Scientist: The target is a response regulator receiver protein from Rhizorhabdus wittichii: MTADLTPSARILIVEDNVAVARSLEILLTYLGHRCAATASAEEAERLDHQLFDLALVDILLPGASGLALADRIAARRPGIGIILMTGSPAHLHHPVAGFRRVLLKPFRPRELEEAIAHALRQRRRVEERRLAPLR

The starting binder is a nanobody, numbered sequentially along its chain: QVKLQESGGGLVQPGGSLRLSCASSVPLSRINDFGWYRQAPGKQRELVAGINRGGKTYYADSVKGRFTISRDDAKNTVFLQMNSLTTEDTAVYYCNAIVYRGRIIDVYWGQGTQVTVSS

Structure prediction before any mutation:
Amino acid sequence: MTADLTPSARILIVEDNVAVARSLEILLTYLGHRCAATASAEEAERLDHQLFDLALVDILLPGASGLALADRIAARRPGIGIILMTGSPAHLHHPVAGFRRVLLKPFRPRELEEAIAHALRQRRRVEERRLAPLR
Amino acid sequence: QVKLQESGGGLVQPGGSLRLSCASSVPLSRINDFGWYRQAPGKQRELVAGINRGGKTYYADSVKGRFTISRDDAKNTVFLQMNSLTTEDTAVYYCNAIVYRGRIIDVYWGQGTQVTVSS
């Protein structure tokens, strides 16, 4: 019944499919997170990224690259967790820079929970390194 | 977490050979797919060769018959043997590792090793 001890997070959702975005909002809210859903890269760009701990970004967005958007978000909000989503395995074979965590749609609620938990753990390690004592 | 370290790059004449190594921080049995990619200046990173957990290999058309990917599970290392090199093979070569857990896919990259083919 009760989910893992995953901490509550503020999550930006970038997903142009309205039904998918709504389902994600409902699930993430049930899991104890706060969400803001946007349907385009332009809408996501207008938000203050400092308000978020994680961004859940569809790789394919109308008129834009979700990969490029995720990179820009991470530059503006260092330490934000990034989780990419795609419905097509073909995107896994296209070269992308750096580390990527990708969630294949459709995914089960547990798989989303796991991806979020991992992203939050990695985010804490980044924050800890920034705050480590100088020697 | 999977850490990958490439080695074996360098300067070689056309027609020469190099062997690249990719050392994994974890047993290769924990990884579903390995790949070698390359990126020439101003170009996108492209797949060169891949090998899955079962030993099945894949090659880009441009390297078939010249390059061989292999794995040594005892050494936690994946290799790329590159023969009959041409200047078109000049690039930074990267290895990657792909781990599947259901619908969650993690892709890890090494830092890269430079291969320069020049007379």
């Amino acid at each position: 019944m009760t989910a893992d001890l995953t901490p509550s997070a503020r999550i930006l959702i970038v997903e142009d499919n309205v039904a998918v975005a709504r389902s994600l909002e409902i699930l993430l809210t049930y899991l104890g997170h706060r969400c803001a859903a946007t349907a385009s890269a332009e809408e996501a760009e207008r938000l203050d990224h400092q308000l978020f701990d994680l961004a859940l970004v569809d790789i394919l967005l109308p008129g834009a690259s979700g990969l490029a958007l995720a990179d820009r978000i991470a530059a503006r909000r260092p330490g934000i967790g990034i989780i990419l989503m795609t419905g097509s395995p073909a995107h896994l074979h296209h070269p992308v820079a750096g580390f990527r965590r990708v969630l294949l749609k459709p995914f089960r609620p547990r798989e989303l929970e796991e991806a979020i938990a991992h992203a939050l753990r990695q985010r804490r390690r980044v924050e800890e390194r920034r705050l480590a004592p100088l020697r | 977490q999977v850490k990958l370290q490439e080695s074996g790059g360098g300067l070689v004449q056309p027609g020469g050979s190099l062997r690249l190594s990719c050392a994994s921080s974890v047993p290769l049995s924990r990884i579903n797919d390995f790949g070698w990619y390359r990126q020439a200046p101003g170009k996108q990173r492209e797949l060169v060769a891949g090998i899955n957990r079962g030993g099945k290999t894949y090659y880009a058309d441009s390297v078939k018959g010249r390059f061989t990917i292999s794995r040594d599970d005892a050494k936690n290392t994946v290799f790329l043997q590159m023969n009959s090199l041409t200047t078109e093979d000049t690039a930074v070569y990267y290895c990657n590792a792909i781990v599947y857990r259901g619908r969650i896919i993690d892709v890890y990259w090494g830092q890269g090793t430079q291969v320069t083919v020049s007379s």

Where does it sit?

Colleague: Its CDR3 pairs backbone to backbone with a target strand at R100, V102 and L104, and reaches E111 and E114 on a neighbouring helix. The binder's framework rests against the target's P95 and G98. Every structure and binding outcome here is predicted rather than measured.

Scientist: What does V107A in CDR3 do?

Colleague: Predicted binding is reduced. The valine's backbone hydrogen-bonds to target R100, whereas the alanine design has no reliable pose. Alanine could make that same bond, so its smaller size or weaker preference for strands may be responsible.

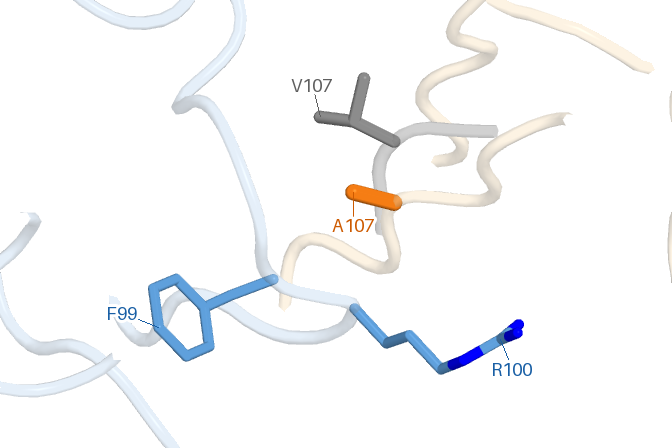
V107A beside target F99 and R100, with the old side chain gray, the new one orange and target residues blue. Dashes in these pictures mark polar contacts in a single prediction; the text counts only contacts that most of the models share.

Scientist: And Y108W, next door?

Colleague: It is predicted to be neutral, so the baseline stays. The tyrosine has no consistent contact, while tryptophan lies against target F99. Binder I104 also picks up target L103, and binder W109 forms a backbone bond with target G98, without any clear benefit.

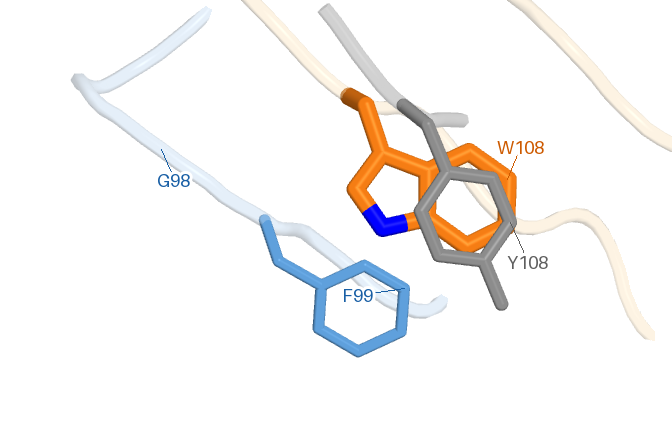
Y108W with target G98 and F99.

Scientist: How does I105W fare?

Colleague: It comes out behind in the prediction. The isoleucine nestles against target L92 and V102 and pairs with V102's backbone. With tryptophan the placement becomes uncertain, perhaps because the ring is too bulky for this hydrophobic spot.

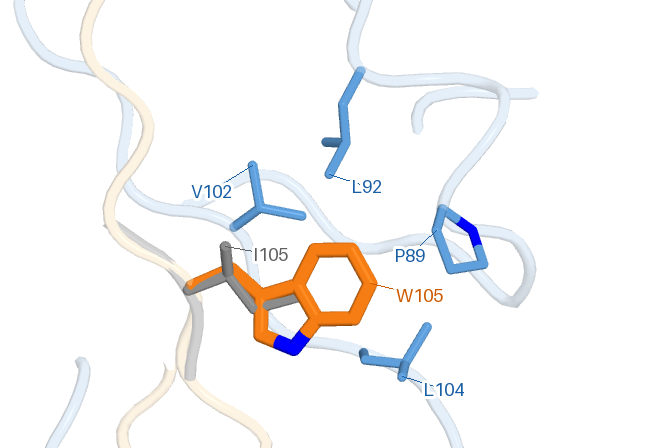
I105W with target P89, L92, V102 and L104.

Scientist: What about D106S?

Colleague: That is a predicted loss. The aspartate forms a salt bridge with target R101, which uncharged serine cannot replace. That plausibly explains why the model finds no convincing pose.

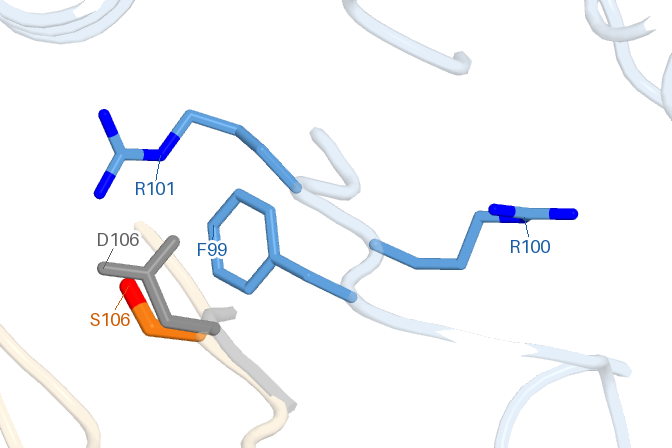
D106S overlaid on the baseline's pose, with target F99, R100 and R101.

Scientist: What happens with R103L?

Colleague: It is predicted to be deleterious. The binder's arginine lies against target L104, F107 and E111, hydrogen-bonds to the backbone at K105 and P106, and uses its own backbone to bond with L104 and E111. Leucine lacks the reach and polar tip, which may be why no dependable pose remains.

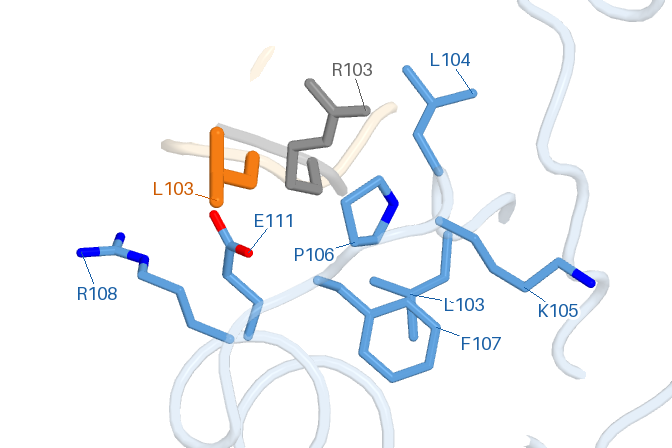
R103L overlaid on the baseline's pose, with the target's L103 to R108 stretch and E111.

Scientist: Suppose R101N, I105V and D106Q go in together?

Colleague: Predicted binding is reduced, and the baseline is still the starting design. Binder R101 sits near the like charge of target R101 but forms a salt bridge with target E114. The mutations rule out that bridge and the one from binder D106, and shorten position 105. The pose is unreliable, and no single mutation can be blamed.

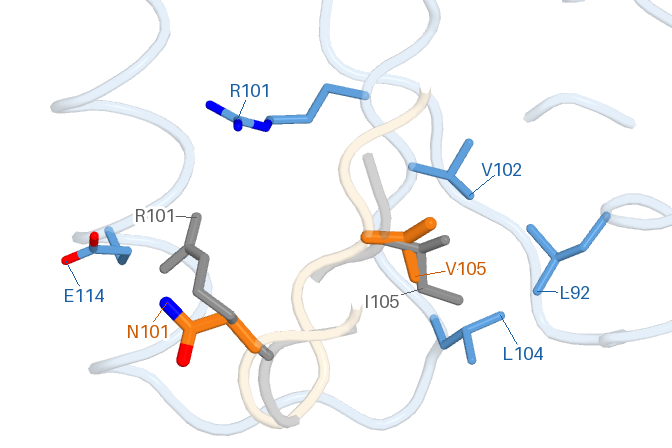
I105V and R101N overlaid on the baseline's pose, with target L92, R101, V102, L104 and E114.

Scientist: How about V107L with Y108W?

Colleague: The pair comes out ahead in the prediction and becomes the baseline. Leucine keeps the backbone bond to target R100, tryptophan meets target F99, and binder I104 gains target L103. Since Y108W alone is neutral, leucine seems to matter, either by itself or with tryptophan. Given the alanine result, hydrophobic bulk may help at 107, though its contacts don't show how.

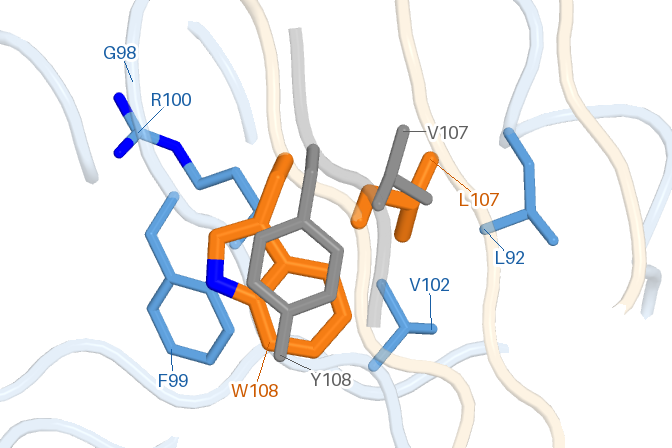
V107L and Y108W with target L92, G98, F99, R100 and V102.

Scientist: From there, what do R103Q and D106G do?

Colleague: They bring a large predicted loss. Glutamine is too short to mimic the arginine's bonds along the target's L104 to P106 backbone. Glycine gives up the aspartate's bridge to target R101 and its contact with target F99. Either could account for the lack of a credible pose.

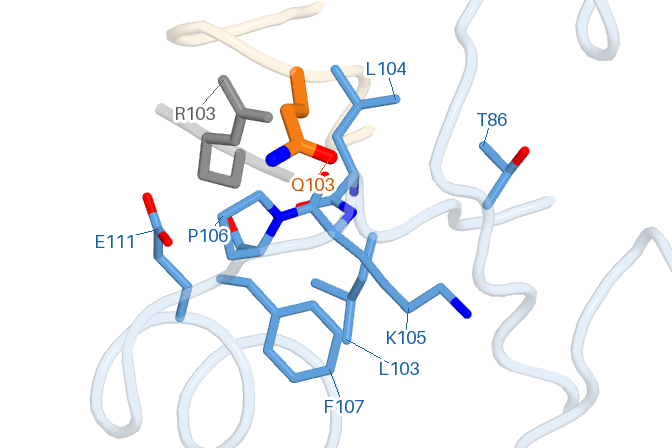
R103Q overlaid on the baseline's pose, with target T86, L103 to F107, and E111.

Scientist: And R101N, I105V and D106S combined?

Colleague: That design falls far behind in the prediction, with no trustworthy pose. The charges that pair with target E114 and R101 are gone, and valine offers less surface where isoleucine touches target L92 and L104. D106S is unfavorable alone in the starting design, so it probably contributes.

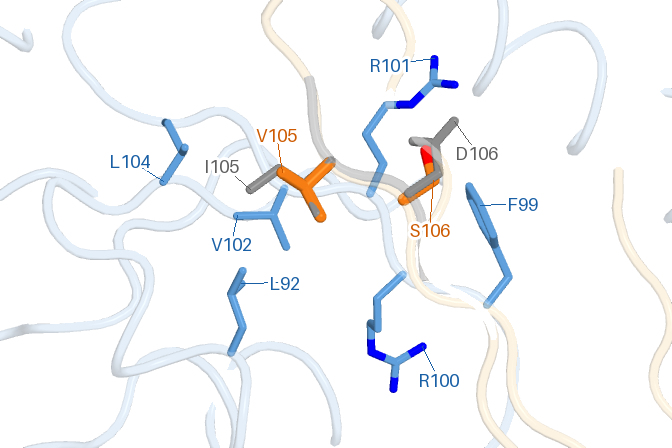
I105V and D106S overlaid on the baseline's pose, with target L92, F99 to V102, and L104.

Scientist: What does Y100K in CDR3 do?

Colleague: Predicted binding is essentially unchanged, and the mutation is not kept. Neither side chain contacts the target consistently. Elsewhere, binder L107 gains packing against target R100, while binder R103 loses two bonds to the target's backbone.

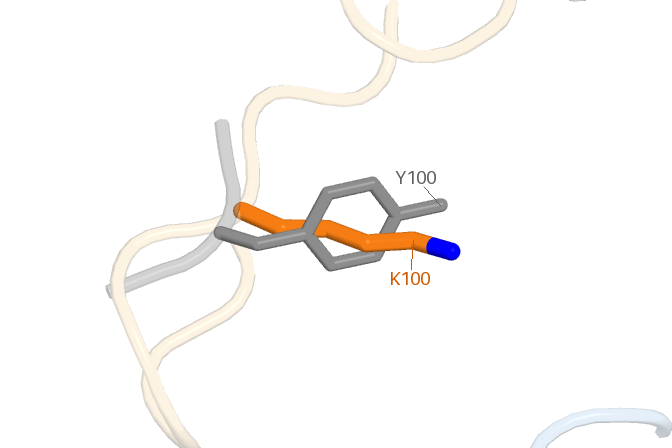
Y100K, with no target residue close enough to draw.

Scientist: What about R103M, I104Y and W108L?

Colleague: Together they are predicted to be strongly deleterious, leaving the pose in doubt. Methionine lacks arginine's hydrogen-bonding tip, and leucine replaces the ring that meets target F99. Tyrosine may crowd the space where isoleucine touches target R101, L103, E111 and E114. Their effects can't be separated.

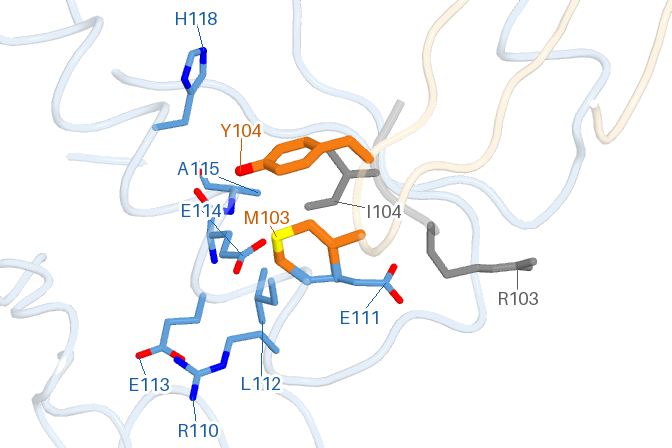
R103M and I104Y with the target's R110 to A115 stretch and H118.

Scientist: How do Y58N, G102S and I104L fare?

Colleague: Predicted binding is improved, and all three join the baseline. Glycine only grazes target E111, whereas serine hydrogen-bonds to it. Leucine keeps target R101 and L103 but trades E111 and E114 for A115 and H118, arguably better neighbours for a hydrophobic side chain. Position 58, in CDR2, has no stable contact either way.

Binder R101 and D106 also engage target H118. Binder R101 leaves its like-charged neighbour and loses its bridge to target E114, and binder R103 stops packing against target L104. The credit belongs to the set.

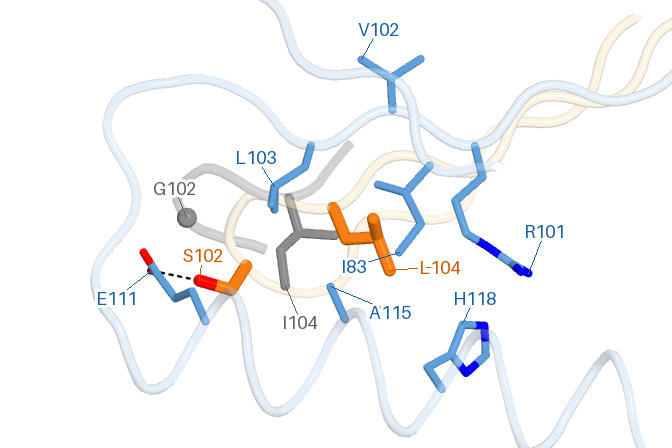
I104L and G102S with target I83, R101, V102, L103, E111, A115 and H118.

Scientist: What happens with S102Y and R103Y?

Colleague: Predicted binding is sharply reduced. Two bulky rings replace the serine bonded to target E111 and the arginine bonded to the target's backbone. No reliable pose emerges, possibly because neither ring can reproduce those bonds.

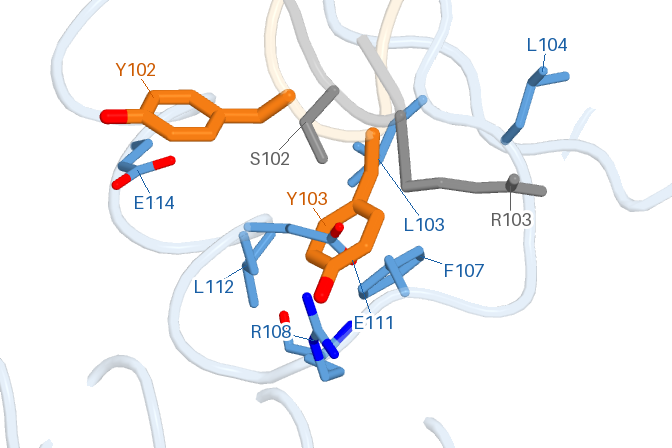
R103Y and S102Y overlaid on the baseline's pose, with target L103, L104, F107, R108, E111, L112 and E114.

Scientist: And K56S in CDR2?

Colleague: It is a predicted gain and is carried forward. Neither residue has a lasting target contact. Binder I105 picks up target L92, but any link to this mutation would be indirect.

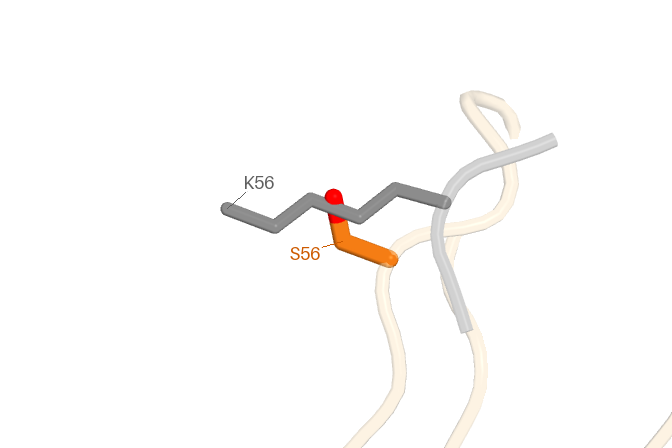
K56S, with no target residue close enough to draw.

Scientist: What about I98Q in CDR3?

Colleague: It is predicted to be beneficial and enters the baseline. Both isoleucine and glutamine lack a consistent target contact, so the interface offers no explanation.

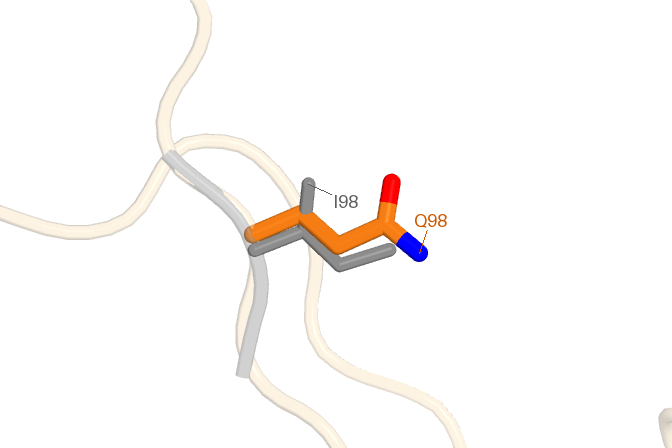
I98Q, with no target residue close enough to draw.

Scientist: Which design is best overall?

Colleague: The one carrying K56S, Y58N, I98Q, G102S, I104L, V107L and Y108W. It comes out far ahead of the start in the prediction, with a moderately confident interface.

Its sequence is: QVKLQESGGGLVQPGGSLRLSCASSVPLSRINDFGWYRQAPGKQRELVAGINRGGSTNYADSVKGRFTISRDDAKNTVFLQMNSLTTEDTAVYYCNAQVYRSRLIDLWWGQGTQVTVSS

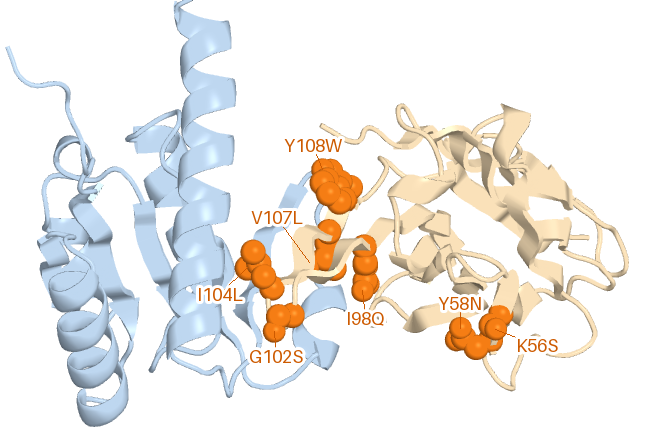
The final complex, with the target pale blue, the binder pale orange and side chains that differ from the start as orange spheres.

Scientist: So what does this target want?

Colleague: The predictions favor a CDR3 whose positions 103, 105 and 107 pair with the target's backbone at L104, V102 and R100. They favor arginine at 103 to reach the target's K105 and P106 backbone, and aspartate at 106 to pair with target R101. Medium-sized aliphatic side chains suit binder positions 104, 105 and 107, which in the best design cover target L103 and A115, L104, and L92 and V102, respectively.

Serine at 102 for target E111 and tryptophan at 108 for target F99 fit too, though they help only as parts of combinations. Serine at 56 and glutamine at 98 are favored for unclear reasons. The predictions argue against replacing binder R103 or D106, shrinking 107 to alanine, or placing tryptophan at 105. Tyrosines at 102 to 104 also look risky, though that evidence comes only from combined mutations.